# A nanobody against an isochorismatase-like protein

The target was an isochorismatase-like domain-containing protein from the fungal order Hypocreales. Its site was mostly helical, centred on the stretch from Asp77 to Met86, with Tyr26 and the loop residues Tyr176 and Asn177 nearby.

Target sequence: MSSKTNTADAHPPAKTALLLLDYQNYIVNMINPPEVQSKVVDSVAALLKAAREASAPIFHCHIDFETEPVPTSKLTDRWESALKPMLASSPEQGQEWPTLTPPSTAAANEHTVTKRPGCVSAMKSKDILSLLRDKYEVESIVMCGLITSGALVSTAREAADLGFVTTVVEDGCWDYNSDAHRVVIDSVVPMTAWVASLEEALKIYKI

Starting nanobody: QVQLVESGGGLVQPGRSLRLSCAASGYDFDYYDYAWYRQAPGKQRELVASILNGGITGYADSVKGRFTISRDNGKNTVYLQMNSLKPEDTAVYYCNVIDLNYWGQGTQVTVSS

Here is the predicted structure of the unmutated complex.
């Protein structure tokens, strides 16, 4: 184990939160082809299982489609023109992907937290900081999410600024812009956070 | 430069169909969401249908079940299939790239007996 405090393995699983960002149906349904979608979802499911077995705090971070973006957000156009009509026609598209949804037997330390549409970083989710800092005294965050150039990178940079050791699990991340995905993972995230494969991330939760 | 060119409008009788096309060029078509809007004389422009990157769609209540939006990423084209047309569908129809706020010139649809 490293003597440094800035790596994930320097922190116990009980103080290493897992954040799953925006695995809601309409976003997961963007992933193509189907084999890439399956690989991403299966990677997230494996990581979720490992975190549960380690009794780590888990946060399912969602966009709250029962709220609206602030009027000054650029995303108001996308909300009004695309998301709102889509959700009116197909409300289930706003729900979490079924295989990632917490079971009714989920532990008390597995949470769903929500943010307004137009908020990109999951750190803007209601109550997430009080849960991370005050309730669980989290020191390290492991995250993955959709899309890489949106919620993922914004959350990773904000978490690092807030003083959390931050690790991005690239196998759980995807972007419809593959160039943006590659630049974010290879160049942007490493400036302030760690990048791990699924295999490396599973070791973080090994008890 | 970004261009959106609508076509397929015309004069039709009630109950008939039209298919509108919106051909896009000058940018990476696949990344974006698209909408069809319409504007009747003396009225505000209103959303008709939208299609997200990834293919999921949404519709205004007034056109649900009659209109279908689709996209062909290989042809950089968005379509609006308009079935069971009514006189109240008469308008200029505009194609829009939502996040870039680019609009086509519009194509006139007139539904009259």

Numbering is sequential along each chain and follows no antibody scheme. All structures and binding effects described here were computed, not measured.

In the starting binder, CDR1 placed Tyr31 against the target's loop and Asp33 in a salt bridge with target Arg78. CDR2 covered target Tyr26 and Met86, while binder Tyr37 and Ser50 hydrogen-bonded to target Ser81. Each mutant was compared with its parent, the best design up to that point.

## I98F

I98F, in CDR3, was predicted to diminish binding sharply. The binder's isoleucine had rested against target Asp77, Arg78 and Ser81, whereas the mutant could not be placed reliably. The aromatic ring may have been too bulky.

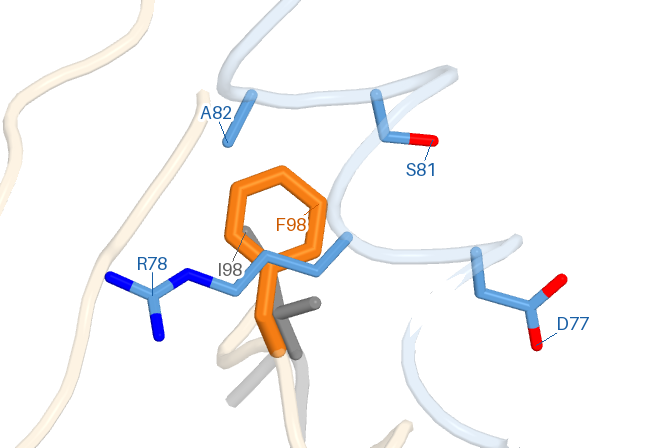
I98F beside target Asp77, Arg78 and Ser81, with the old side chain gray, the new one orange and target residues blue. Only one of the repeated predictions is pictured each time, with dashes for its possible hydrogen bonds; the discussion ignores those that don't recur across predictions.

## N53T and I56L

With N53T and I56L in CDR2, predicted affinity rose greatly. Binder position 53 exchanged packing against target Tyr176 for a glancing contact with Met30. Binder Leu56 retained the contacts with target Tyr26 and Met86 and also reached Gln93. Leucine's shape may have suited this surface better, but neither mutation was tested alone. Both were carried forward.

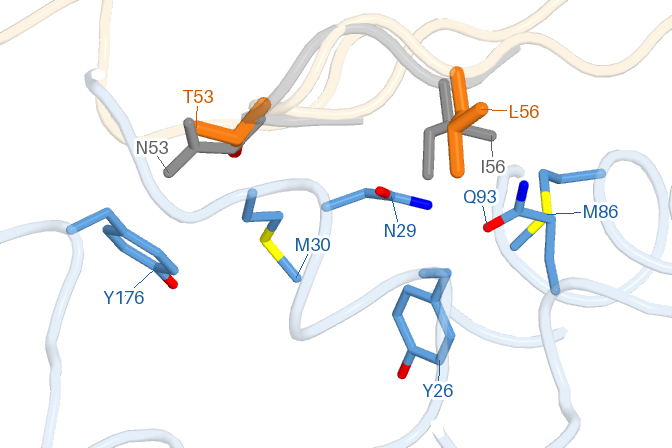
N53T and I56L among target Tyr26, Met30, Met86, Gln93 and Tyr176.

## S50Y and L52F

The S50Y and L52F mutant underperformed badly in silico and had no dependable binding mode. In the parent, Ser50 hydrogen-bonded to the backbone of target Ser81, and Leu52 nestled against target Tyr26, Ala82 and Met86. Two added rings probably crowded this close approach.

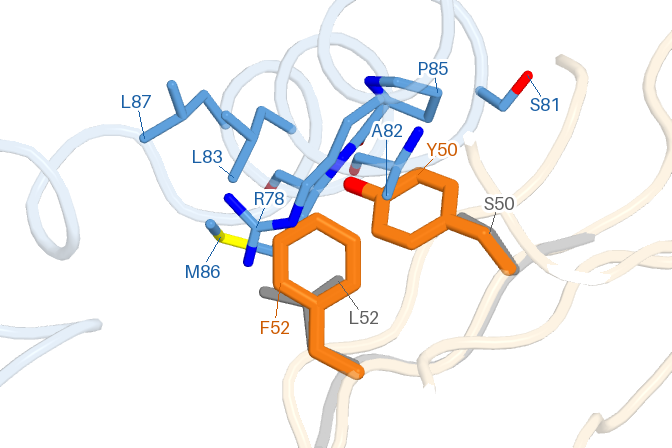
S50Y and L52F overlaid on the parent's pose, near target Ser81, Ala82 and Met86.

## G58V and D99E

Pairing G58V with D99E made predicted affinity fall steeply. Binder Gly58 had grazed target Pro85 and Met86, and binder Asp99 had made a backbone hydrogen bond to target Lys74. The mutant's placement was too uncertain to show which mutation was responsible.

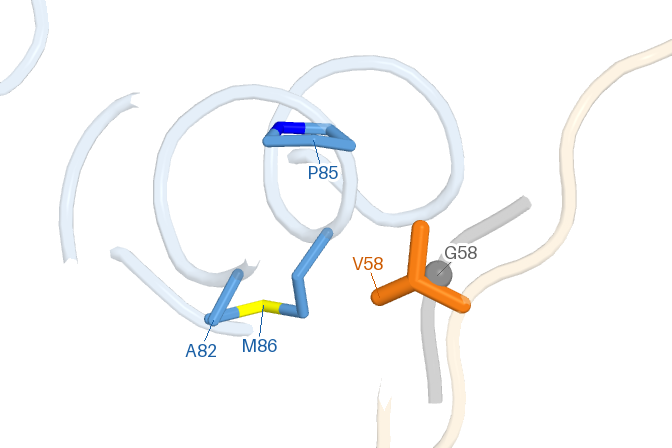
G58V next to target Ala82, Pro85 and Met86.

## D33F and G58W

D33F with G58W left predicted binding essentially unchanged. Binder Phe33 gave up the salt bridge but packed against target Met30, Arg78, Ala82 and Leu83. Binder Trp58 lay on target Pro85 and Met86, hydrogen-bonding to the Pro85 backbone and to Ser89.

Elsewhere, binder Asp99 took over the pairing with target Arg78, while binder Leu47 and Leu52 lost contact with target Pro85 and Ala82, respectively. Gains and losses apparently cancelled, and the parent was kept.

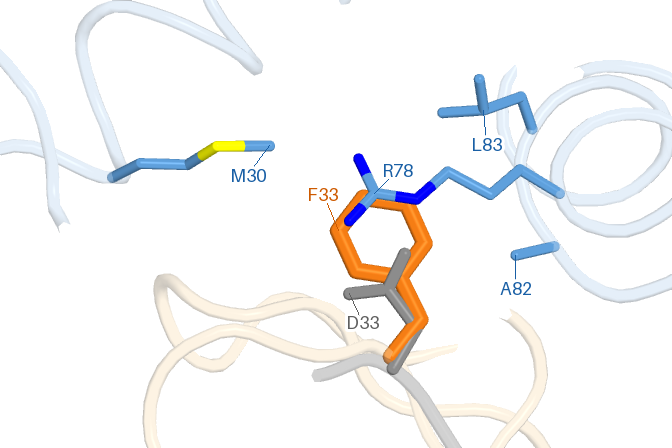
D33F amid target Met30, Arg78, Ala82 and Leu83.

## L52E and G58A

The modelled interface deteriorated severely with L52E and G58A, and no credible complex emerged. Putting a charge where binder Leu52 had met a largely nonpolar patch was a likely cause, although the added methyl at binder position 58 may have contributed.

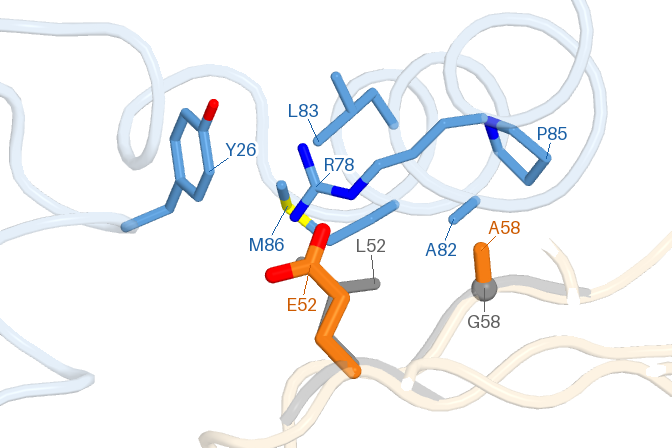
L52E and G58A superimposed on the parent's pose, near target Tyr26, Ala82, Pro85 and Met86.

## T53S

T53S underperformed in silico. Both threonine and serine only brushed target Met30, so the contacts did not explain the loss.

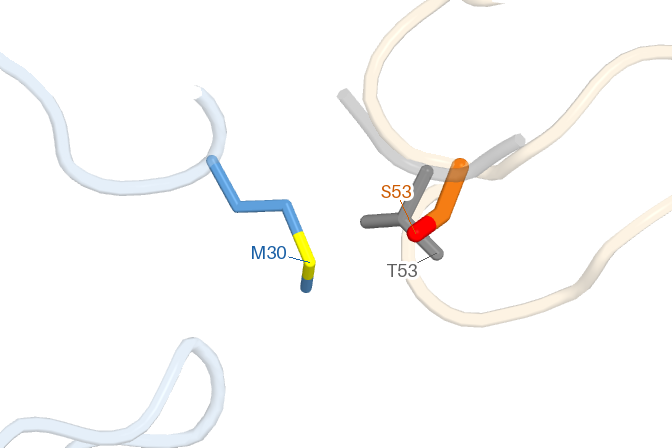
T53S beside target Met30.

## T53S and G54A

When T53S was joined by G54A, predicted affinity fell far below the parent's. Binder Ala54 skimmed target Asn29 as well as Met30. Binder Asp99 gained a salt bridge to target Arg78, but binder Ile98 lost contact with target Asp77. Since T53S alone had cost less, the CDR2 loop may have depended on glycine's backbone freedom.

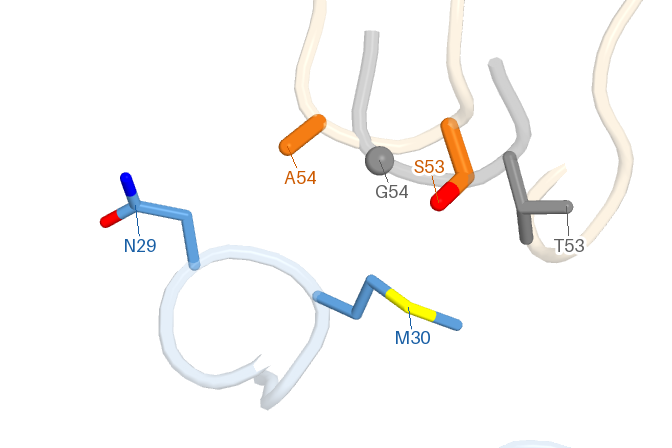
T53S and G54A near target Asn29 and Met30.

## L52V and L56Y

L52V with L56Y was predicted to diminish binding greatly, leaving the nanobody's position unresolved. Both binder leucines had rested on target Tyr26 and Met86. Shortening one while enlarging the other plausibly spoiled their joint fit.

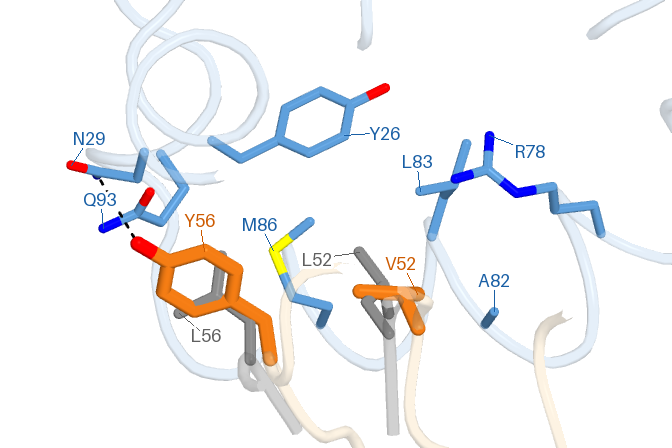
L52V and L56Y facing target Tyr26, Ala82, Met86 and Gln93.

## D99E

On its own, D99E was predicted to boost binding, and it entered the parent. Where binder Asp99 had made a backbone hydrogen bond to target Lys74, Glu99 formed a salt bridge with target Arg78. The extra methylene presumably brought the carboxylate within easier reach. This implicated G58V in the earlier double mutant's decline.

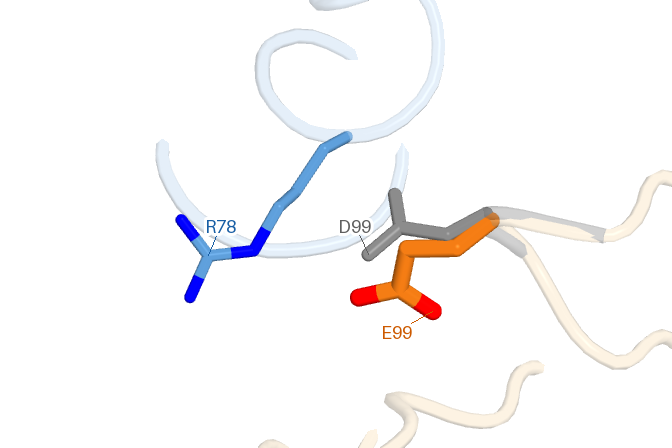
D99E alongside target Arg78.

## L52F and L56D

The mutant carrying L52F and L56D underperformed by a wide margin in silico, with no trustworthy docked arrangement. Both leucines covering target Tyr26 and Met86 had again been replaced. Extra bulk, a buried charge or both could have been responsible.

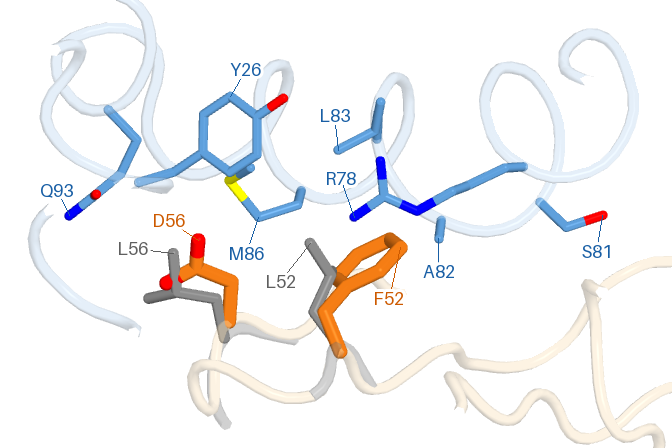
L52F and L56D laid onto the parent's pose, near target Tyr26, Ala82, Met86 and Gln93.

## Y31K

Predicted affinity fell with Y31K. The binder's tyrosine had packed against target Tyr176 and Asn177, which lysine scarcely reached, suggesting that the broad ring mattered. Binder Thr53, which leaned on target Tyr176 in this parent, lost that contact too.

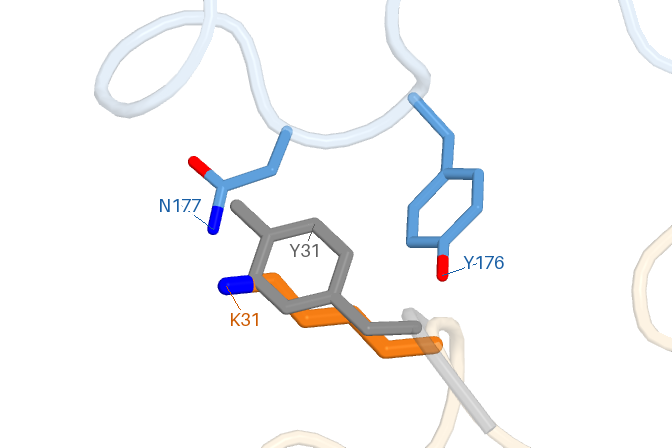
Y31K opposite target Tyr176 and Asn177.

## G54L

G54L made the modelled interface deteriorate markedly. Leucine packed against target Met30, which glycine had only grazed, but binder Tyr31 and Thr53 lost their respective contacts with target Asn177 and Tyr176. As with alanine, a side chain here seemed to disturb packing elsewhere.

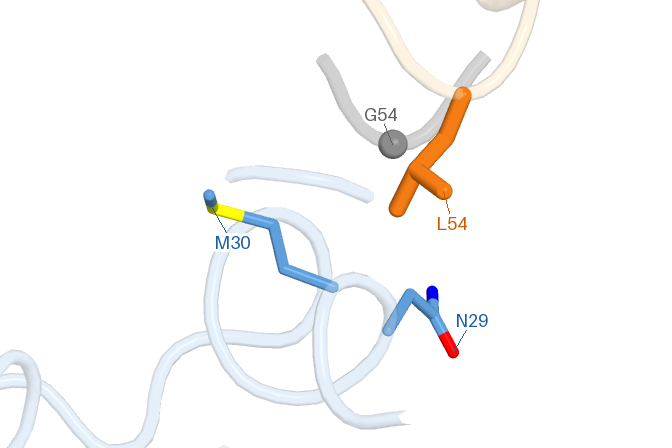
G54L near target Asn29 and Met30.

## T53P

T53P outperformed the parent in silico and was carried forward. Binder Pro53 settled against target Met30, whereas threonine had rested on target Tyr176. The nonpolar ring probably suited methionine and may also have steadied CDR2. Binder Asp33 additionally gained packing against target Arg78 and Ala82.

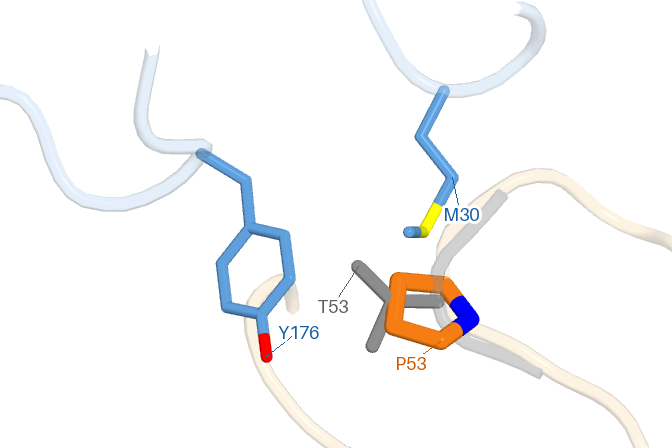
T53P with target Met30 and Tyr176.

## S50P and T57I

Together, S50P and T57I caused a large fall in predicted affinity. Binder Pro50 touched target Ser81, Ala82 and Pro85 but lacked serine's hydrogen bond, while binder position 57 stayed peripheral. Binder Leu52 parted from target Tyr26, and binder Glu99 lost a backbone hydrogen bond to target Lys74 that this parent had. Proline may have distorted the strand, though its effect was not isolated.

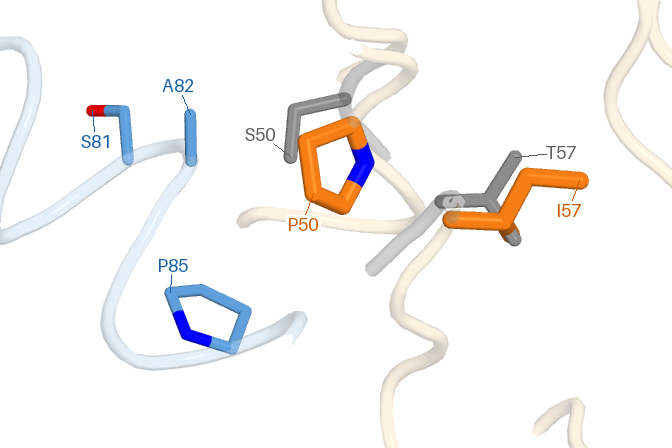
S50P and T57I near target Ser81, Ala82 and Pro85.

## G58P and I98P

With G58P and I98P, the modelled interface deteriorated greatly. Binder Pro58 made fuller contact with target Pro85 and Met86, but binder Pro98 no longer reached target Arg78. The links from binder Leu52 to target Tyr26 and from binder Glu99 to target Lys74 also disappeared, suggesting a wider shift in fit.

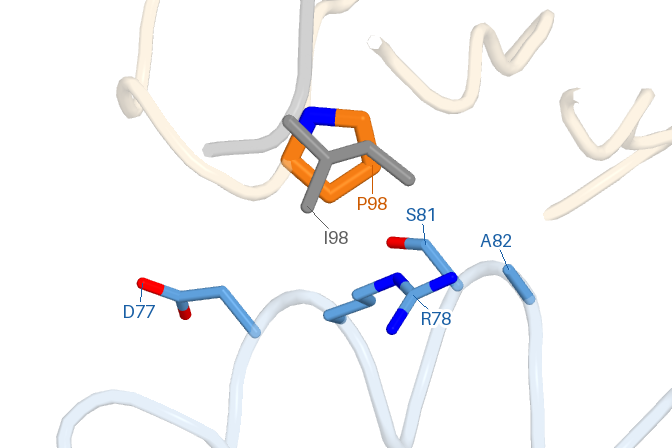
I98P beside target Asp77, Arg78 and Ser81.

## I98K

I98K was predicted to diminish binding severely. Lysine kept isoleucine's contacts with target Asp77 and Ser81 but lost Arg78, possibly through charge repulsion. Binder Tyr37 also lost its hydrogen bond to target Ser81, and new packing between binder Leu52 and target Leu83 did not compensate.

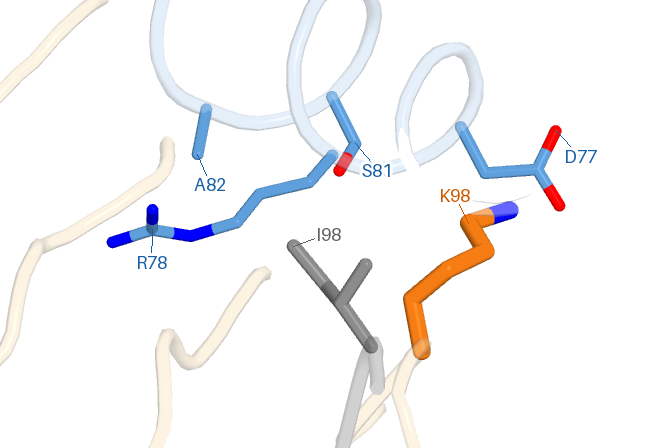
I98K facing target Asp77, Arg78 and Ser81.

## The final design and the target's preferences

The best design was the T53P mutant, which differed from the start by N53P, I56L and D99E. It far outperformed the starting nanobody in silico, and its interface was modelled with confidence.

Final nanobody: QVQLVESGGGLVQPGRSLRLSCAASGYDFDYYDYAWYRQAPGKQRELVASILPGGLTGYADSVKGRFTISRDNGKNTVYLQMNSLKPEDTAVYYCNVIELNYWGQGTQVTVSS

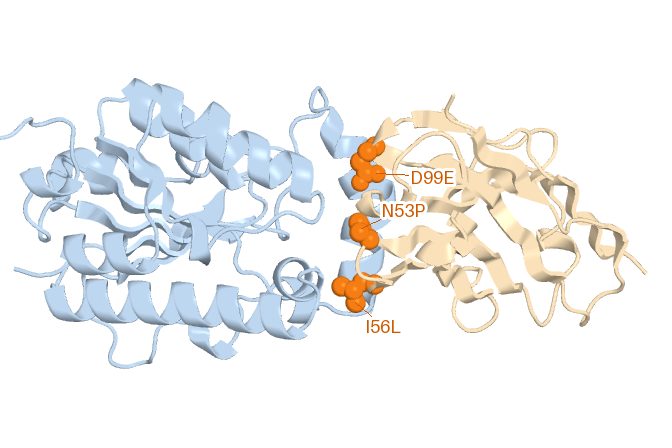
The whole final complex, with the target pale blue, the binder pale orange and the side chains changed from the start as orange spheres.

The predictions favored medium-sized nonpolar side chains in CDR2: leucines at binder positions 52 and 56 over target Tyr26 and Met86, and proline at 53 against target Met30. Around target Arg78, they favored the binder's acidic Asp33 and Glu99 alongside aliphatic Ile98, although Phe33 was tolerated together with Trp58 in an earlier parent. The best model also kept the binder's aromatic Tyr31 on target Tyr176, its Leu47 on target Pro85, and its Tyr37 and Ser50 hydrogen-bonded to target Ser81.

The predictions argued against replacing binder Gly54, or placing lysine at 31 or either lysine or phenylalanine at 98. Mutations of binder Ser50 and Leu52 also fared poorly, though all came in pairs. Added contact at one position tended not to help when established contacts were lost elsewhere.